# Reshaping an antibody against a Helicobacter Spx/MgsR regulator

The surface we are looking at is mostly helical, with a stretch of strand and a few loops alongside, and it mixes hydrophobic side chains with charged ones. It belongs to an Spx/MgsR family transcriptional regulator from Helicobacter, and an antibody Fv covers it with loops from both chains. Every structure and binding effect here is a computed prediction, not a measurement, and may be mistaken.

The target, possibly one domain of the protein: MKKCAKIYGIRNCGSVQKALKFLELANVRYDFIDFKLNPPSQADITRWCEIFGIESLLNSKGMTYKKLGLGKQNLNLEDKLKQIEQHPTLIKRPIIEIYETLDTKQPKEFLIGFDETKYKATFSDS

The starting antibody: VH: EVQLQQSGAELVKPGSSVKISCKTSGDSNLSYPMNWVKQSHGKSLEWIGNINFFTGETRYNQKFKGKATLTVDKSSSTAYIQLNSLTSEDSAVYYCARRSRNSDYFRPYSFTYWGQGTTLTVSS VL: DIVMTQSPASLSASVGDTVTITCRASEFFKNNLTWYQQKQGGSPQLLVYAASKLADAVPSRFSGSGSGTQFSLKINRLQPEDFGTYYCQHGDYYGAAFGGGTKLEIK

Numbering runs sequentially along each chain. Antibody residues are marked heavy or light, and the rest are the target's. Each design is made from the best one so far, the incumbent.

## Light lysine 30 to glutamate

We begin with light Lys30, which hydrogen bonds to the backbone of Ala121. With glutamate there, predicted affinity is about the same, and the starting design remains the incumbent. The new side chain lies near Glu109 and Asp125, both also negative. Trading a hydrogen bond for possible repulsion costs little, which suggests a forgiving position.

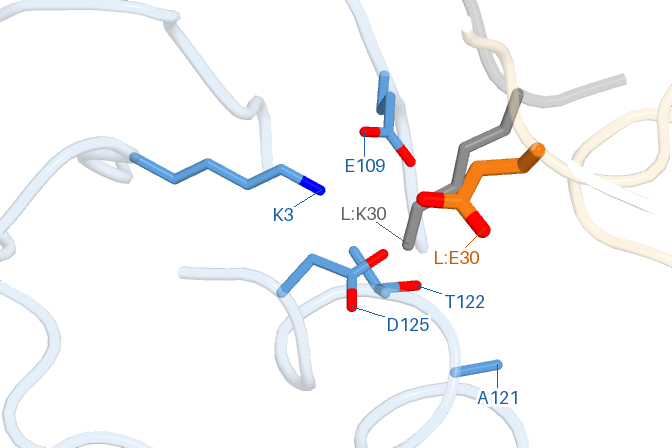
Light lysine 30 to glutamate, with the old side chain gray, the new one orange, and target residues including Glu109, Ala121 and Asp125 blue. Each close-up shows one of several predicted models, with close polar atoms joined by dashes; the discussion ignores those that don't recur across predictions.

## Heavy asparagine 52 to valine and serine 103 to leucine

Heavy Asn52 hydrogen bonds to Glu50, while heavy Ser103 only grazes Ser56. When both are replaced, computed binding goes down sharply. The antibody can no longer be placed reliably, so we have no new contacts to read. Valine cannot supply that hydrogen bond, a plausible cause, but either substitution could be responsible.

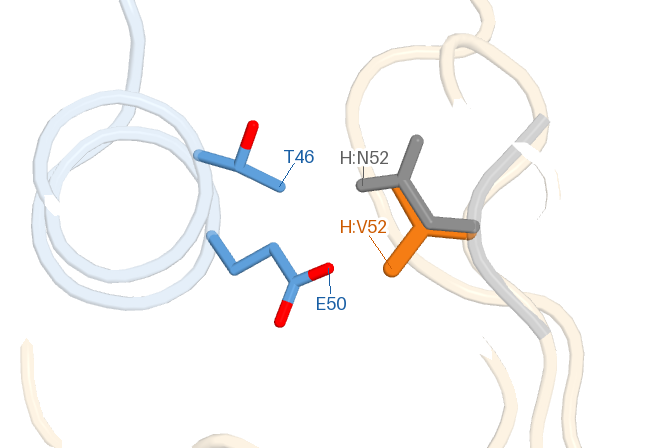
Heavy asparagine 52 to valine, overlaid on the earlier pose beside Thr46 and Glu50.

## Heavy asparagine 52 to glutamine

Now heavy Asn52 changes alone, keeping the amide it offers Glu50 and gaining one methylene. Predicted affinity is far lower, again without a trustworthy pose. Polarity alone is apparently not enough, and the longer side chain may put its amide out of position.

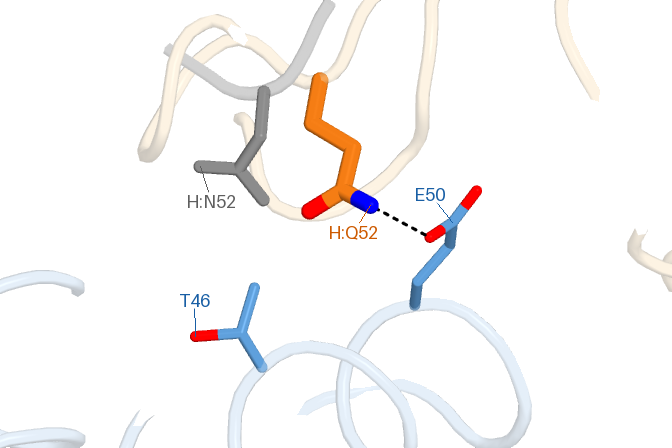
Heavy asparagine 52 to glutamine, with Thr46 and Glu50.

## Heavy phenylalanine 54 to histidine and light tyrosine 94 to leucine

Heavy Phe54 rests against Leu77, Glu78 and Leu81. Light Tyr94 lies on Gln106 and Pro107 and hydrogen bonds to the proline's backbone. Replacing both sends computed binding steeply down and leaves the pose uncertain. Histidine may be too polar for the leucine patch, and leucine lacks tyrosine's ring and hydroxyl, but we cannot separate the effects.

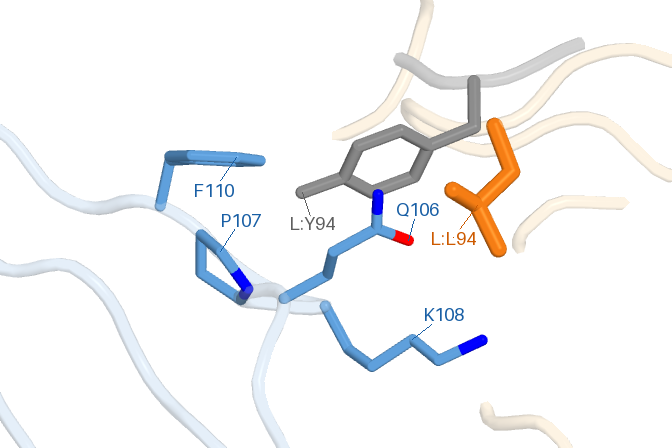
Light tyrosine 94 to leucine, overlaid on the earlier pose near Gln106, Pro107 and Phe110.

## Heavy asparagine 29 to phenylalanine and phenylalanine 106 to tyrosine

Heavy Asn29 brushes Ile54 and Leu77, and heavy Phe106 has no lasting contact with the target. This pair of substitutions leaves predicted affinity essentially unchanged, so neither is kept. Heavy Phe29 just reaches Glu55, and heavy Tyr106 leans on Lys118. These contacts may be too peripheral to matter.

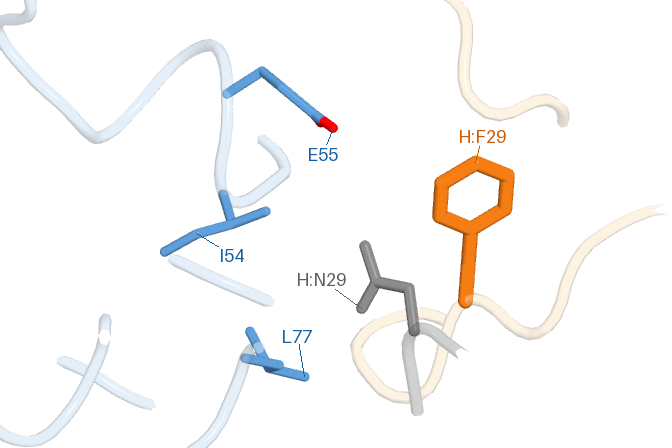
Heavy asparagine 29 to phenylalanine, with Ile54, Glu55 and Leu77.

## Heavy tyrosine 32 to phenylalanine

In the first heavy-chain binding loop, Tyr32 sits against the target's Gly53, and the substitution removes only its hydroxyl. Predicted affinity is higher, and this design becomes the incumbent. Heavy Phe32 covers the same glycine, so the contacts do not explain the gain. Perhaps the hydroxyl was partly buried without a good partner.

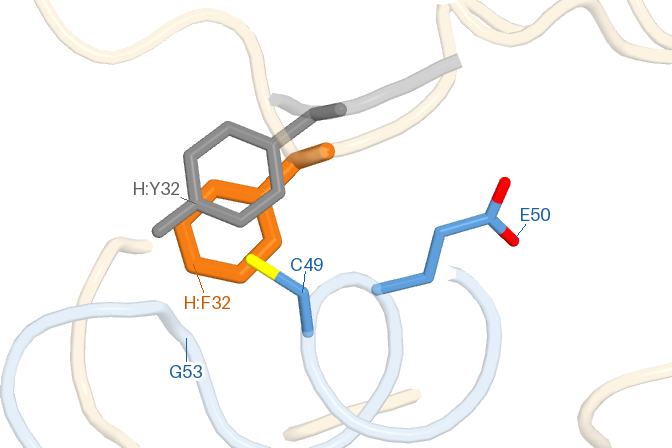
Heavy tyrosine 32 to phenylalanine, with Cys49, Glu50 and Gly53.

## Heavy phenylalanine 32 to leucine

Next, that ring over Gly53 gives way to a branched aliphatic side chain. Computed binding goes down a long way, and heavy Phe32 stays. Leucine loses the glycine contact and only skims Glu50. Glycine leaves the backbone exposed, and a flat ring, whether tyrosine or phenylalanine, probably covers it better.

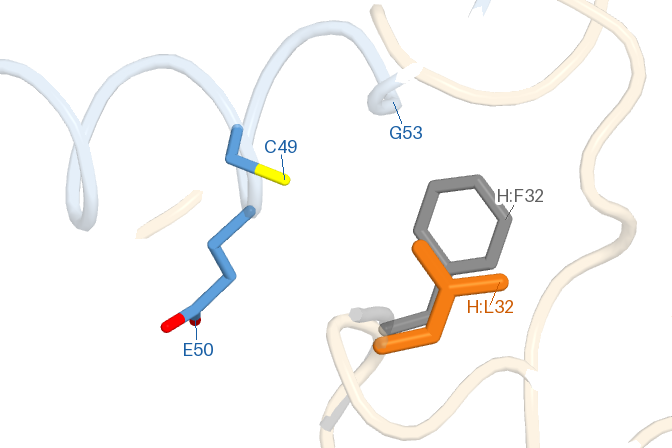
Heavy phenylalanine 32 to leucine, with Cys49, Glu50 and Gly53.

## Heavy leucine 30 to phenylalanine and serine 31 to threonine

Heavy Leu30 has a glancing contact with Leu77, and heavy Ser31 sits against Cys49 and Leu77. With both enlarged, computed binding holds level and the incumbent stands. Heavy Phe30 still hardly reaches Leu77, while heavy Thr31 keeps the serine's contacts and hydrogen bonds to the backbone of Cys49. A new bond may bring little when it replaces one to water.

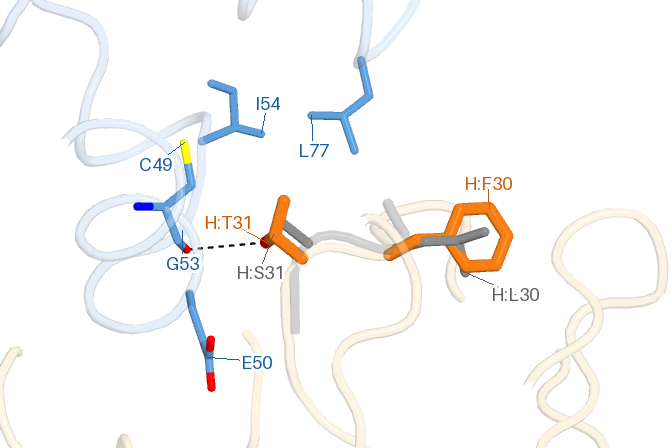
Heavy leucine 30 to phenylalanine and serine 31 to threonine, with Cys49, Ile54 and Leu77.

## Light tyrosine 94 to asparagine

We return to light Tyr94, with its packing against Gln106 and Pro107 and its bond to the backbone, and change it alone. Predicted affinity is much lower. Asparagine scarcely meets either residue, and the hydrogen bond is gone. The position seems to need tyrosine's reach and broad face, which also fits the earlier design carrying leucine here.

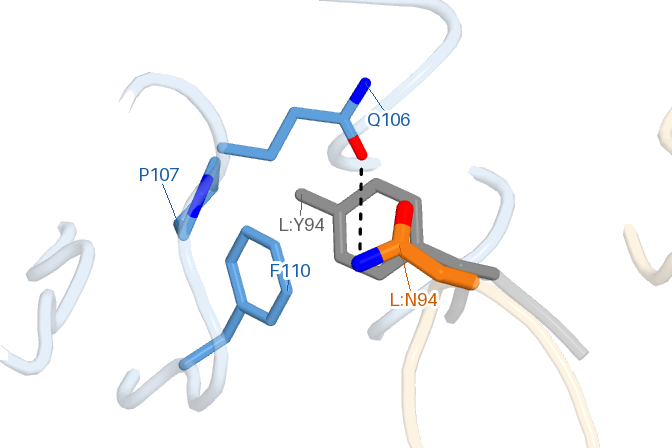
Light tyrosine 94 to asparagine, with Gln106, Pro107 and Phe110.

## Heavy serine 103 to tyrosine

Heavy Ser103, in the third binding loop, makes only its faint contact with Ser56. With tyrosine, computed binding goes up, and we have a new incumbent. The ring settles against Phe52 and Ile112, probably burying hydrophobic surface beyond the serine's reach. Leucine appeared here only alongside a substitution at heavy 52, so we cannot say whether a ring is essential.

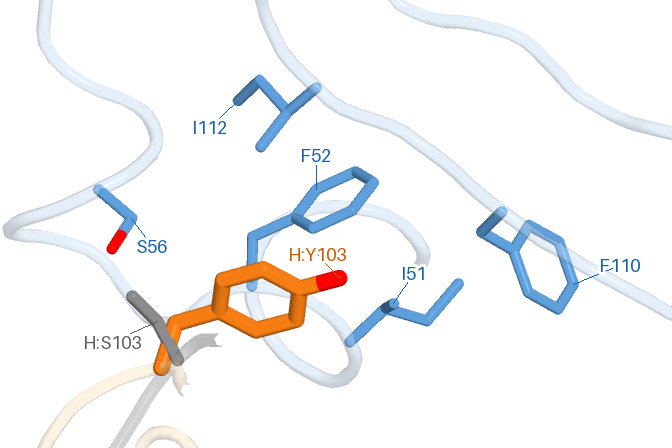
Heavy serine 103 to tyrosine, with Phe52, Ser56 and Ile112.

## Heavy serine 31 to glutamate and tyrosine 105 to phenylalanine

In this incumbent, heavy Ser31 hydrogen bonds to the backbone of Ile54. Heavy Tyr105 lies against Leu111 and Lys118 and hydrogen bonds to Thr122. Together the substitutions give higher predicted affinity, and both are carried forward.

Heavy Glu31 keeps the backbone bond and fits against Cys49, Gly53 and Ile54. Heavy Phe105 retains the packing but gives up the bond to Thr122. Elsewhere, heavy Phe32 gains contact with Glu50 and loses it with Phe52, and heavy Tyr103 leaves Ile112. Closer packing at heavy 31 could explain the gain, but neither substitution is tested alone.

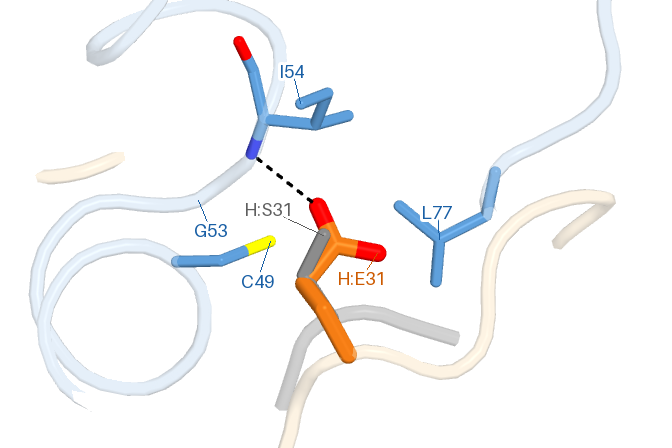
Heavy serine 31 to glutamate, with Cys49, Gly53 and Ile54.

## Heavy asparagine 52 to serine and phenylalanine 54 to leucine

Heavy Asn52 still bonds to Glu50, and heavy Phe54 now covers Thr46, Leu77, Glu78 and Leu81. Shrinking both leaves predicted affinity about where it was, and we keep the incumbent.

Serine preserves the bond to Glu50, and leucine holds the patch except for Glu78. Heavy Arg59 loses its salt bridge to Glu50, while heavy Lys74 gains one to Glu78 and light Tyr93 hydrogen bonds to Glu50. Those shifts may compensate, but the pattern suggests a short hydrogen bond donor suits heavy 52 and a hydrophobic side chain suits heavy 54.

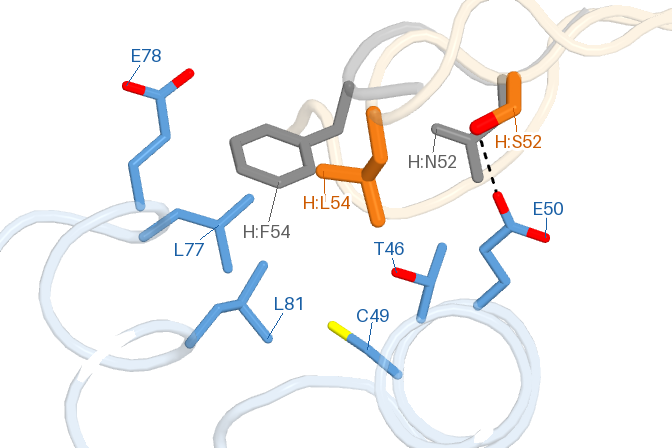
Heavy asparagine 52 to serine and phenylalanine 54 to leucine, with Thr46, Glu50, Leu77 and Leu81.

## Light phenylalanine 29 to isoleucine

Light Phe29 makes no consistent contact with the target. Computed binding is much the same with isoleucine, which is not retained. It too stays clear of the target, likely explaining the indifference. Nearby, light Phe28 picks up Ser126 and light Lys30 forms a salt bridge with Glu109, without evident benefit.

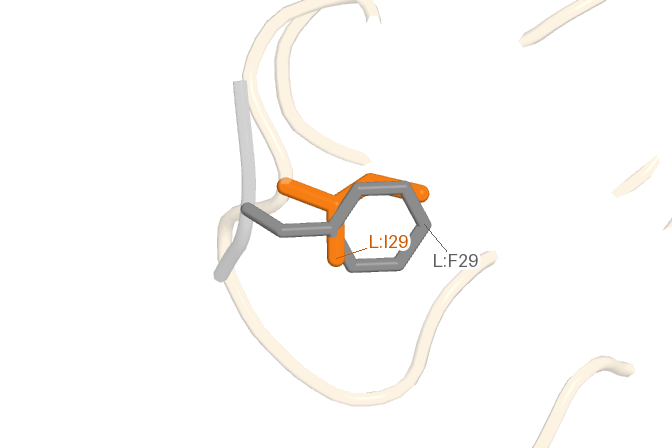
Light phenylalanine 29 to isoleucine, with no target residue close enough to draw.

## Heavy tyrosine 109 to phenylalanine

Heavy Tyr109 lightly touches Ile51 and Phe110. Removing its hydroxyl makes no clear difference to predicted affinity, so the incumbent remains. The ring sits more firmly on both residues, heavy Tyr103 gains Ile51, and salt bridges join heavy Lys74 to Glu78 and light Asp92 to Lys108. However, heavy Phe54 loses Leu81 and heavy Thr55 loses Thr46, so the changes may cancel.

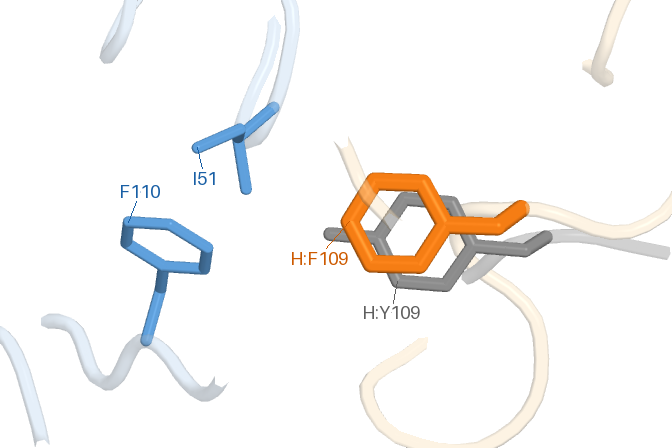
Heavy tyrosine 109 to phenylalanine, with Ile51 and Phe110.

## What this surface asks of a binder

The best design overall carries four heavy-chain substitutions: serine 31 to glutamate, tyrosine 32 to phenylalanine, serine 103 to tyrosine and tyrosine 105 to phenylalanine. Its predicted affinity is far higher than the starting antibody's, and its interface is modelled with confidence.

Its sequence: VH: EVQLQQSGAELVKPGSSVKISCKTSGDSNLEFPMNWVKQSHGKSLEWIGNINFFTGETRYNQKFKGKATLTVDKSSSTAYIQLNSLTSEDSAVYYCARRSRNYDFFRPYSFTYWGQGTTLTVSS VL: DIVMTQSPASLSASVGDTVTITCRASEFFKNNLTWYQQKQGGSPQLLVYAASKLADAVPSRFSGSGSGTQFSLKINRLQPEDFGTYYCQHGDYYGAAFGGGTKLEIK

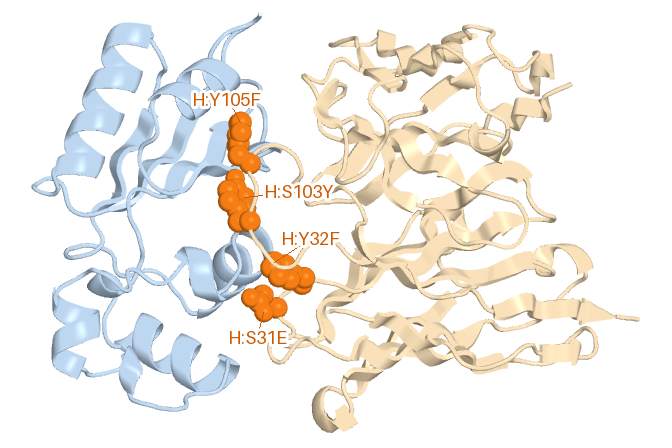
The final complex, with the target pale blue, the antibody pale orange and the substituted side chains as orange spheres.

The predictions favor a flat ring at heavy 32 over Gly53, preferably phenylalanine, a tyrosine at heavy 103 reaching Phe52, and a tyrosine at light 94 against Gln106 and Pro107. They also point to a short donor at heavy 52 for Glu50 and a hydrophobic residue at heavy 54 for Leu77 and Leu81. Heavy Glu31 and Phe105 are favored as a pair.

Other contacts support the modelled interface but go untested. Heavy Pro33 and Arg59 meet the target's Glu50, heavy Arg99 bonds to the backbone of Ile51, and light Tyr93 covers Arg47, Ile51 and Phe110.

The predictions argue against leucine at heavy 32, glutamine at heavy 52 and asparagine at light 94. Valine at heavy 52, histidine at heavy 54 and leucine at light 94 are suspect too, though seen only in paired substitutions. Extra contacts often leave computed binding unchanged, so the priority is side chains of suitable length and shape at the sensitive positions.